Q: The target is a thioredoxin family protein from Hyalangium: MSGKPQEVNGEALARAVASSPVPVLVDLWAPWCAPCRAATPVVEAVGKAQAGRLLVLKLNTDEHPQAASALGVRGIPTFVVYAQGREVARRSGLMPRAEMERWVMEAQGGSAGMRT
The starting binder is a nanobody, numbered sequentially along its chain: QVQLVESGGGSVQAGGSLRLSCAASGNTFSIYGMGWFRQAPGKEREGVAALERNSGTTYYADSVKGRFTVSLDNAKNTVYLQMNSLKPEDTALYYCAALALRRLSSTGSPYSEFYWGQGTQVTVSA

Backbone model:
């Protein structure tokens, strides 16, 4: 895996979450969302830095609104981390690369507690 | 705190034209984008056209490129959708949408919140 974010629909997202041997970072976004576009290079950099250890997916909420609704997305960008088929962290809003790297690593670190 | 009201829907024959309007009211300062979605019976809602207020950048679904034009009257906070060369496949409930820029109180992180209108019906007969 190159760590490059992969575009998915709701079915592909669910399949990847269920079957991924590594944690999954999901970027929920839309093309006309300015903070979402600013987050794209951040998400790309995080995925590249963790190639082979993190699967990065993007879901376009304009193209897949039912999947976005099922995930309870109210604002974008929203980032969700899954580990072993389970949501372990969720956070909305643009964040700097170092903050996202830290947040993703903390979510992976095996904490039994849920993050909100 | 933002209200969107669509108008201009109706019935036309194939090849005809309609112009939809959507007026935004309330706290419109934070709205940086406005656009249109549609939902046909038995299908998912899909994006049709959108416009960014400041840059004027427009976005169109492939199925409507060359036939539909989105535009904005900033003074009236009103987005329009000019629909030409209408086809039966364009029959749908058309929703106005707006993106408002927000910041999370806990971190200051910017994000966008969606606002939706109630929809206006467009019916295109063969």
């Amino acid at each position: 895996m190159s760590g490059k974010p992969q575009e998915v629909n709701g079915e592909a997202l669910a399949r990847a979450v269920a079957s991924s041997p590594v944690p999954v970072l999901v970027d929920l976004w839309a093309p006309w969302c300015a903070p979402c576009r600013a987050a794209t290079p951040v998400v790309e950099a995080v995925g590249k830095a963790q190639a082979g250890r993190l699967l990065v997916l993007k879901l376009n909420t304009d193209e897949h609104p039912q999947a976005a609704s099922a995930l309870g997305v109210r604002g974008i960008p929203t980032f969700v981390v899954y580990a072993q088929g389970r949501e372990v962290a969720r956070r909305s809003g643009l964040m700097p690369r170092a903050e996202m790297e830290r947040w993703v690593m903390e979510a992976q670190g095996g904490s039994a507690g849920m993050r909100t | 705190q933002v209200q969107l009201v669509e108008s201009g829907g109706g019935s036309v024959q194939a090849g005809g034209s309609l112009r939809l309007s959507c007026a935004a009211s309330g706290n419109t300062f934070s709205i940086y984008g406005m656009g249109w979605f549609r939902q046909a019976p038995g299908k998912e809602r899909e994006g049709v056209a959108a416009l960014e207020r400041n840059s004027g950048t427009t976005y169109y679904a492939d199925s409507v490129k060359g036939r539909f034009t989105v535009s904005l009257d900033n003074a009236k906070n009103t987005v329009y959708l000019q629909m030409n060369s209408l086809k039966p496949e364009d029959t749908a409930l058309y929703y106005c949408a707006a993106l408002a820029l927000r910041r999370l109180s806990s971190t200051g992180s910017p994000y966008s919140e969606f606002y939706w209108g109630q929809g206006t019906q467009v019916t295109v007969s063969a």
Where do they meet?

A: Around the target's W32, C33, A34 and P35, and its loops at R74–P77 and G93–L94. The binder uses all three CDRs and some framework. Every structure and binding outcome here is predicted, and none is measured.

Q: What does E113Q do in the binder's CDR3?

A: It comes out behind the starting design in the prediction. E113 only grazes target R74, and the variant has no reliable pose. Losing a negative charge near that arginine may be the cost.

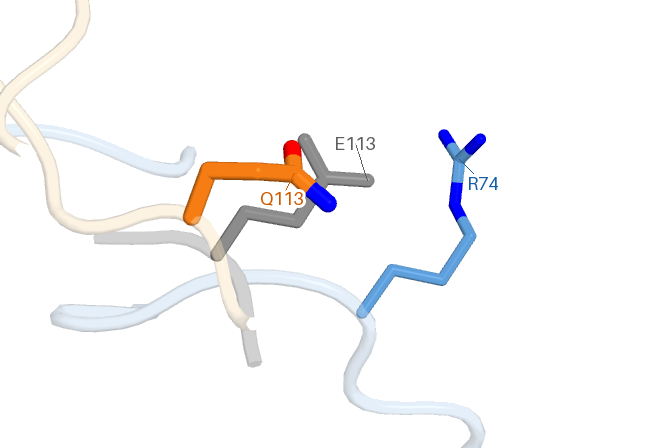
E113Q near target R74, with the old side chain gray, the new one orange and target residues blue. Here and below, any dashes link polar atoms that lie close in one sampled model; only those that persist from model to model count as bonds in the text.

Q: And S109I, in the same loop?

A: It is predicted to weaken binding. S109 rests on target G93 and hydrogen-bonds to the L94 backbone. Isoleucine lacks the hydroxyl and adds bulk, which may explain why the variant cannot be placed confidently.

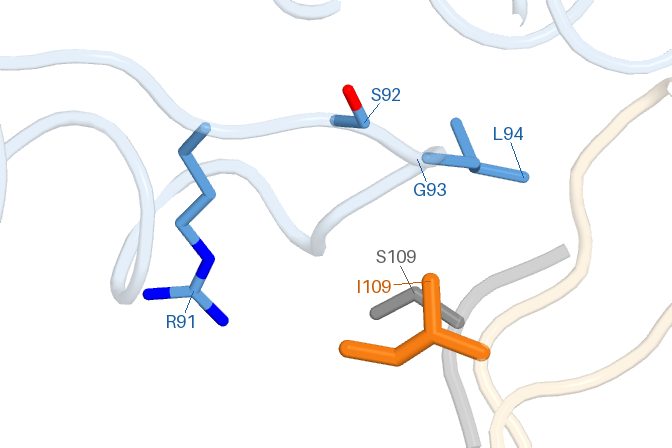
S109I laid onto the parent's pose, with target R91, S92, G93 and L94.

Q: What about L99F/F114M, both in CDR3?

A: The pair falls far behind in the prediction. Binder L99 lies against target W32 and C33, and F114 against W32 and I76. The variant has no dependable pose, and this comparison cannot separate the mutations.

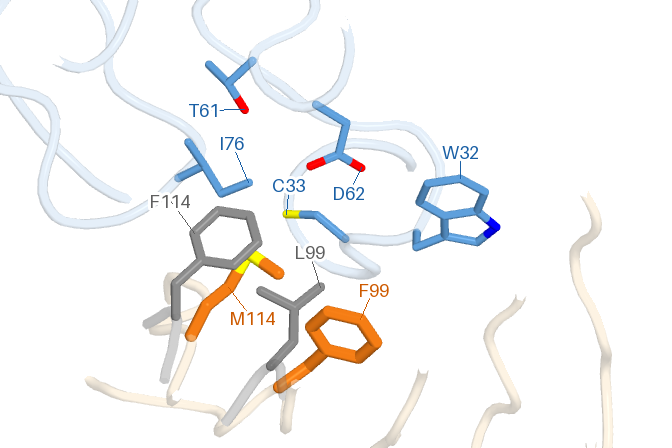
L99F/F114M with target W32, C33, T61, D62 and I76.

Q: How does Y32D fare in CDR1?

A: It is predicted to strengthen binding greatly, and becomes the parent. The tyrosine lay against target C33 and A34, hydrogen-bonding to the A34 backbone; aspartate just brushes A34.

Elsewhere, binder F37 reaches target P65, E52 meets target W32, and Y59 trades its hydrogen bond with target R37 for one with the P31 backbone. Binder F114 leaves target W32. Perhaps removing the large ring lets the whole nanobody settle better.

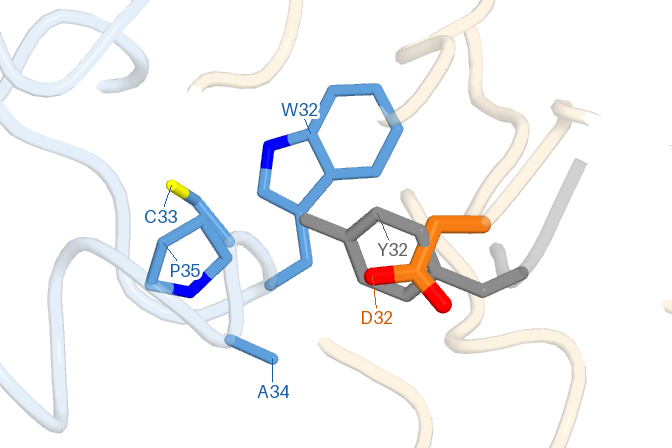
Y32D with target W32, C33, A34 and P35.

Q: What does L101E/L104S do in CDR3?

A: The prediction is about level, so the parent stays. Binder residue 101 lets go of target P35, and 104 mostly leaves S92. Binder T107 and S109 gain target R91 and F114 regains W32, while binder F37 loses P65. These shifts may cancel.

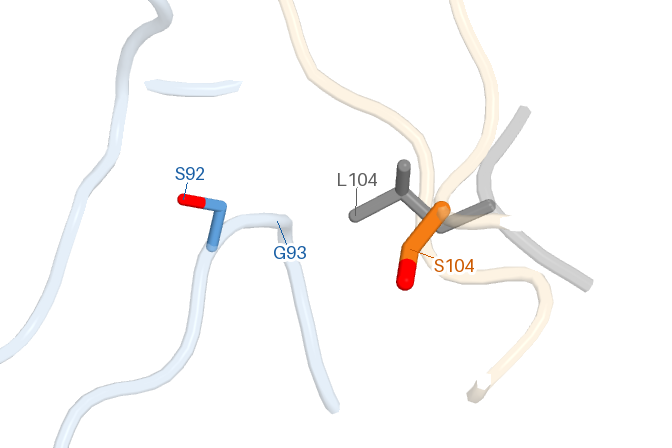
L104S with target S92 and G93.

Q: And L99F alone?

A: It is predicted to weaken binding sharply. The parent's leucine nestles among target W32, C33 and I76, whereas phenylalanine yields no trustworthy pose. The ring is probably too large for that space.

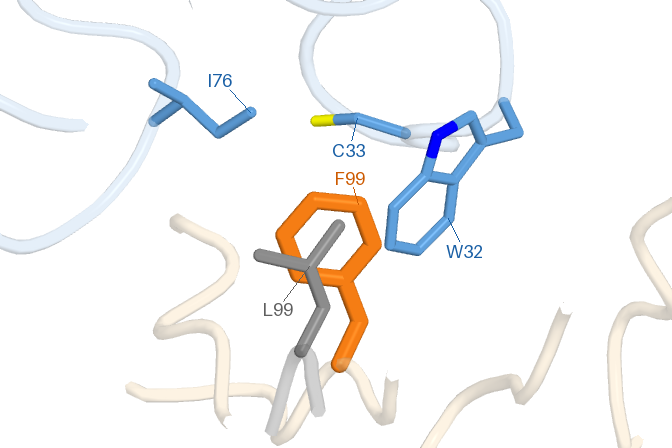
L99F with target W32, C33 and I76.

Q: What about M34H/E113Y, in CDR1 and CDR3?

A: This variant lands far behind in the prediction, with no credible pose. Binder M34 only skims target W32, and E113 skims R74 and G75. Such light contacts do not tell us which mutation is responsible.

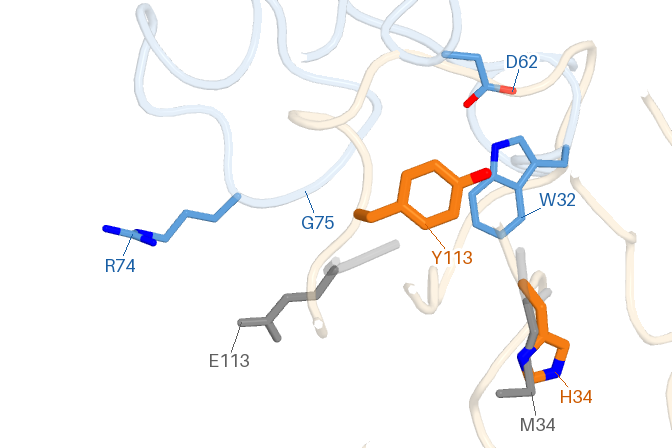
M34H/E113Y laid onto the parent's pose, with target W32, D62, R74 and G75.

Q: How about L104R/P110L in CDR3?

A: Predicted binding is essentially unchanged, and the parent stays. Binder R104 hardly reaches target S92. L110 trades proline's packing against target L94 for P35, but keeps the backbone hydrogen bond to L94, which may matter more than the side chain. Binder F114 gains target W32, while contacts with P65 and G75 drop away.

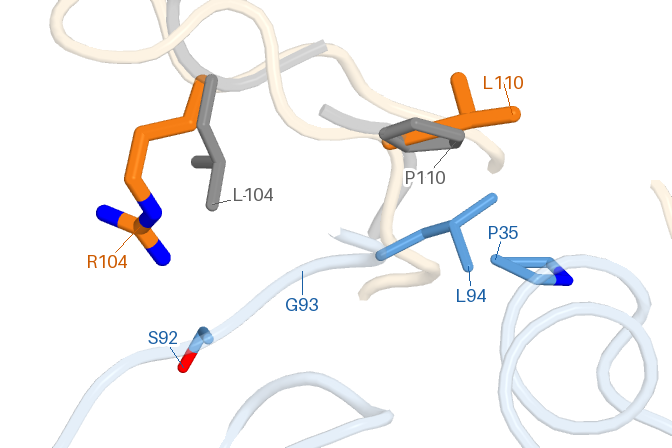
L104R/P110L with target P35, S92, G93 and L94.

Q: What does L99I do?

A: It comes out far behind in the prediction, and its pose is uncertain. Isoleucine matches leucine in size but branches nearer the backbone, so the space among target W32, C33 and I76 seems to select for shape too.

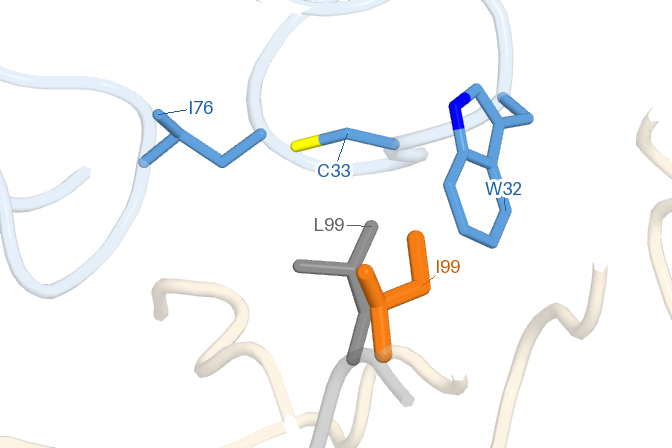
L99I with target W32, C33 and I76.

Q: And L99I/Y111F?

A: Predicted binding is again much weaker. Here binder I99 touches target W32 and C33 but misses I76. F111 keeps the tyrosine's contact with target G75, and binder E113 gains a salt bridge with R74. Given its result alone, L99I is the likely cause.

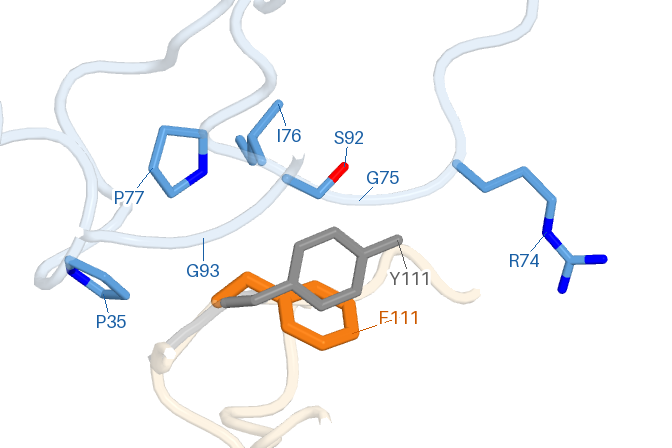
Y111F with target P35, R74, G75, I76, P77, S92 and G93.

Q: What about Y59H/Y111F, in CDR2 and CDR3?

A: It roughly ties in the prediction and is not carried forward. Binder H59 still rests on target P31 and W32, without the hydrogen bond to P31. F111 makes only glancing contacts around target G75. Neither tyrosine hydroxyl appears essential.

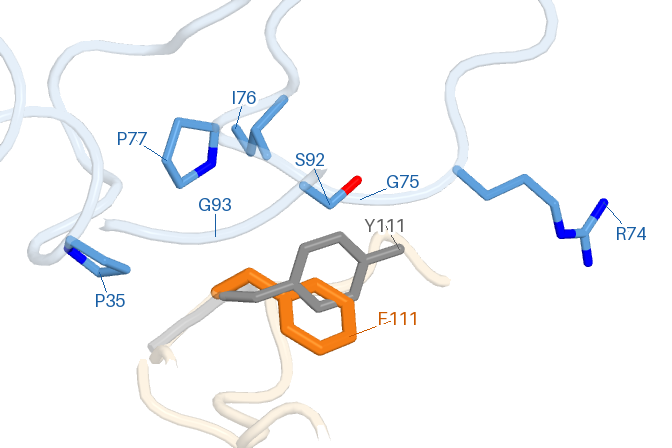
Y111F with target P35, R74, G75, I76, P77, S92 and G93.

Q: How does E52M/L99W fare, in the same two loops?

A: A large weakening of binding is predicted, with no reliable pose. Methionine cannot form binder E52's salt bridge with target R37, and tryptophan probably crowds the leucine's place beside target W32. Either could contribute.

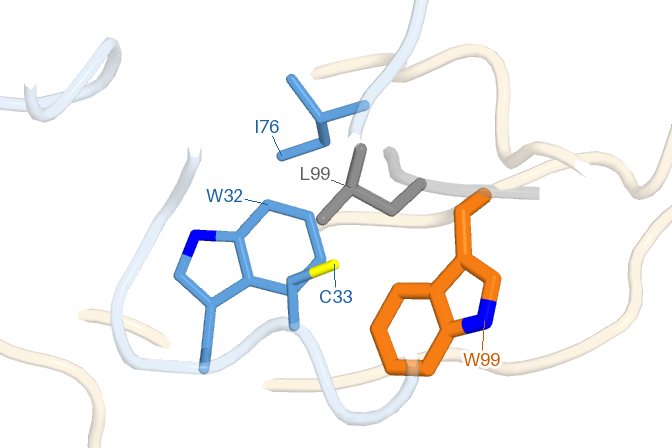
L99W with target W32, C33 and I76.

Q: And A97W/S112M in CDR3?

A: The prediction puts it far behind. Binder A97 sits just within reach of target W32, and S112 pairs backbone to backbone with I76. Both side chains grow, so crowding could explain the lack of a convincing pose, though neither mutation is isolated.

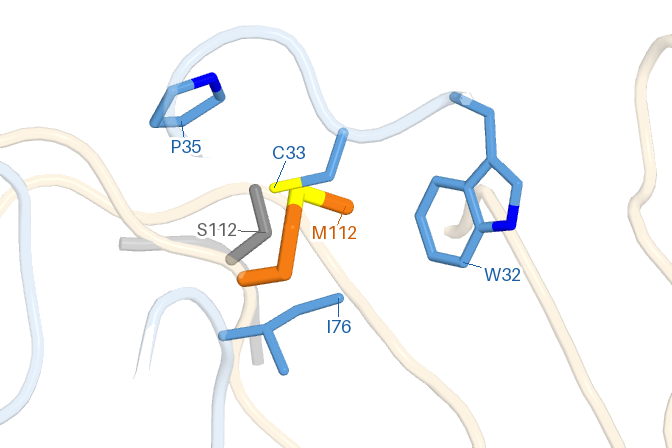
S112M with target W32, C33, P35 and I76.

Q: What does F114L do?

A: It is predicted to weaken binding. Binder F114 lies against target T61 and I76, with a backbone hydrogen bond to R74. Leucine gives these up for target W32, which binder A97 also meets. The framework loses its contact with target P65 and its backbone bond to D62, suggesting that the ring helps seat the whole binder.

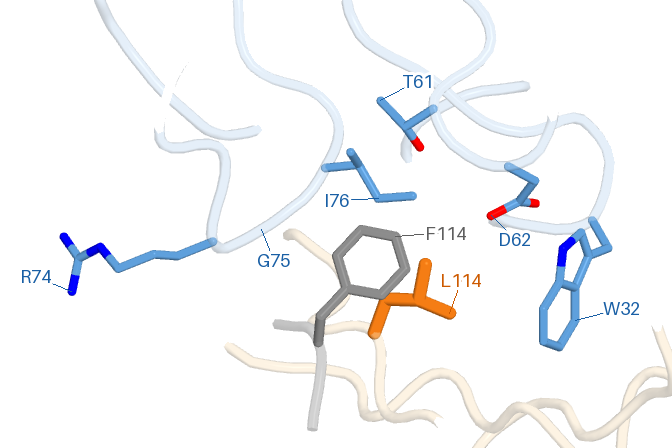
F114L with target W32, T61, D62, R74, G75 and I76.

Q: What about S112R?

A: It finishes far behind in the prediction. The backbone hydrogen bond to target I76 survives, but arginine now presses on target P35, and binder L101 loses that contact. The long, charged side chain probably fits poorly in this largely nonpolar spot.

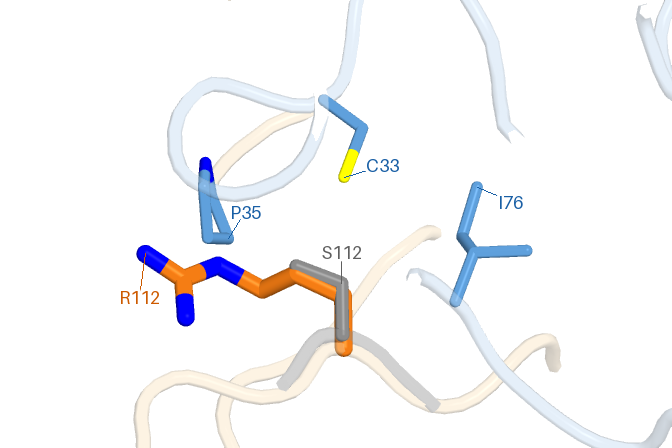
S112R with target C33, P35 and I76.

Q: And S112G?

A: Predicted binding weakens, though less than with arginine. The bond to target I76 remains, so the contacts do not explain it. Glycine may leave a gap or make the loop too flexible.

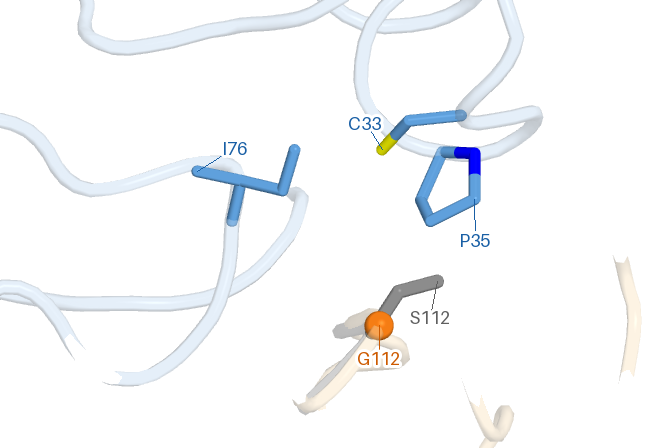
S112G with target C33, P35 and I76.

Q: How does F29S/L104D fare, in CDR1 and CDR3?

A: It comes out ahead in the prediction and becomes the parent. Binder position 29 has no lasting target contact either way, and D104 mostly withdraws from target S92. Binder T107 now rests on target R91, and S109 hydrogen-bonds to it. Aspartate may suit that positive neighborhood, but the same R91 contacts appeared in L101E/L104S without a net gain, and neither mutation appears alone.

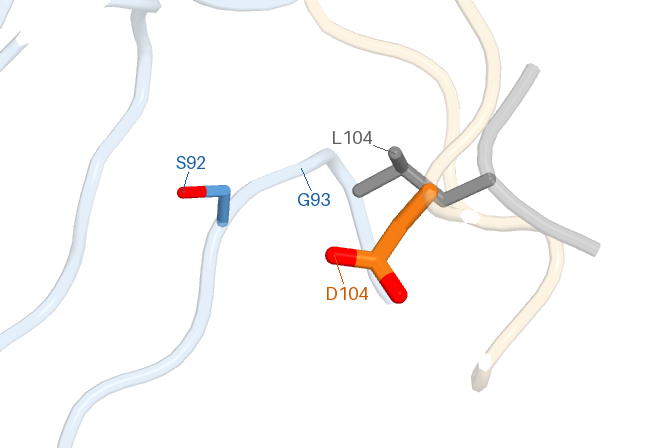
L104D with target S92 and G93.

Q: Which design is best overall?

A: The one carrying F29S/Y32D/L104D, which comes out far ahead of the start in the prediction, with a confidently modelled interface: QVQLVESGGGSVQAGGSLRLSCAASGNTSSIDGMGWFRQAPGKEREGVAALERNSGTTYYADSVKGRFTVSLDNAKNTVYLQMNSLKPEDTALYYCAALALRRDSSTGSPYSEFYWGQGTQVTVSA

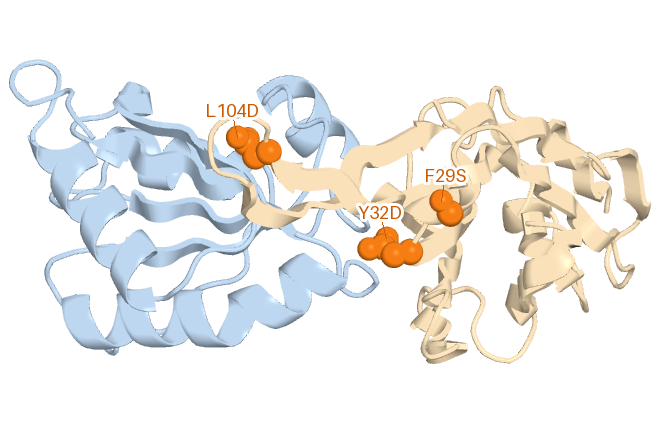
The final complex, with the target pale blue, the binder pale orange and side chains that differ from the start as orange spheres.

Q: What does this target want from a binder?

A: The predictions favor a close fit around target W32, C33 and I76, with leucine at binder 99 and phenylalanine at 114. CDR3 runs along the target's loops, making backbone hydrogen bonds from binder 110, 112 and 114 to L94, I76 and R74. Small, polar serine is preferred at binder 109 and 112, glutamate at 113, and aspartate over tyrosine at 32.

The best model also keeps binder E52 paired with target R37, a ring at binder 59 against target P31 and W32, and framework contacts with target D62, P65 and Q66. Binder 101, 104, 110 and 111 look more tolerant, judging only from paired mutations. The predictions argue against rings or early branching at binder 99, isoleucine at 109, long side chains or glycine at 112, and removing the charge at 113 or the ring at 114.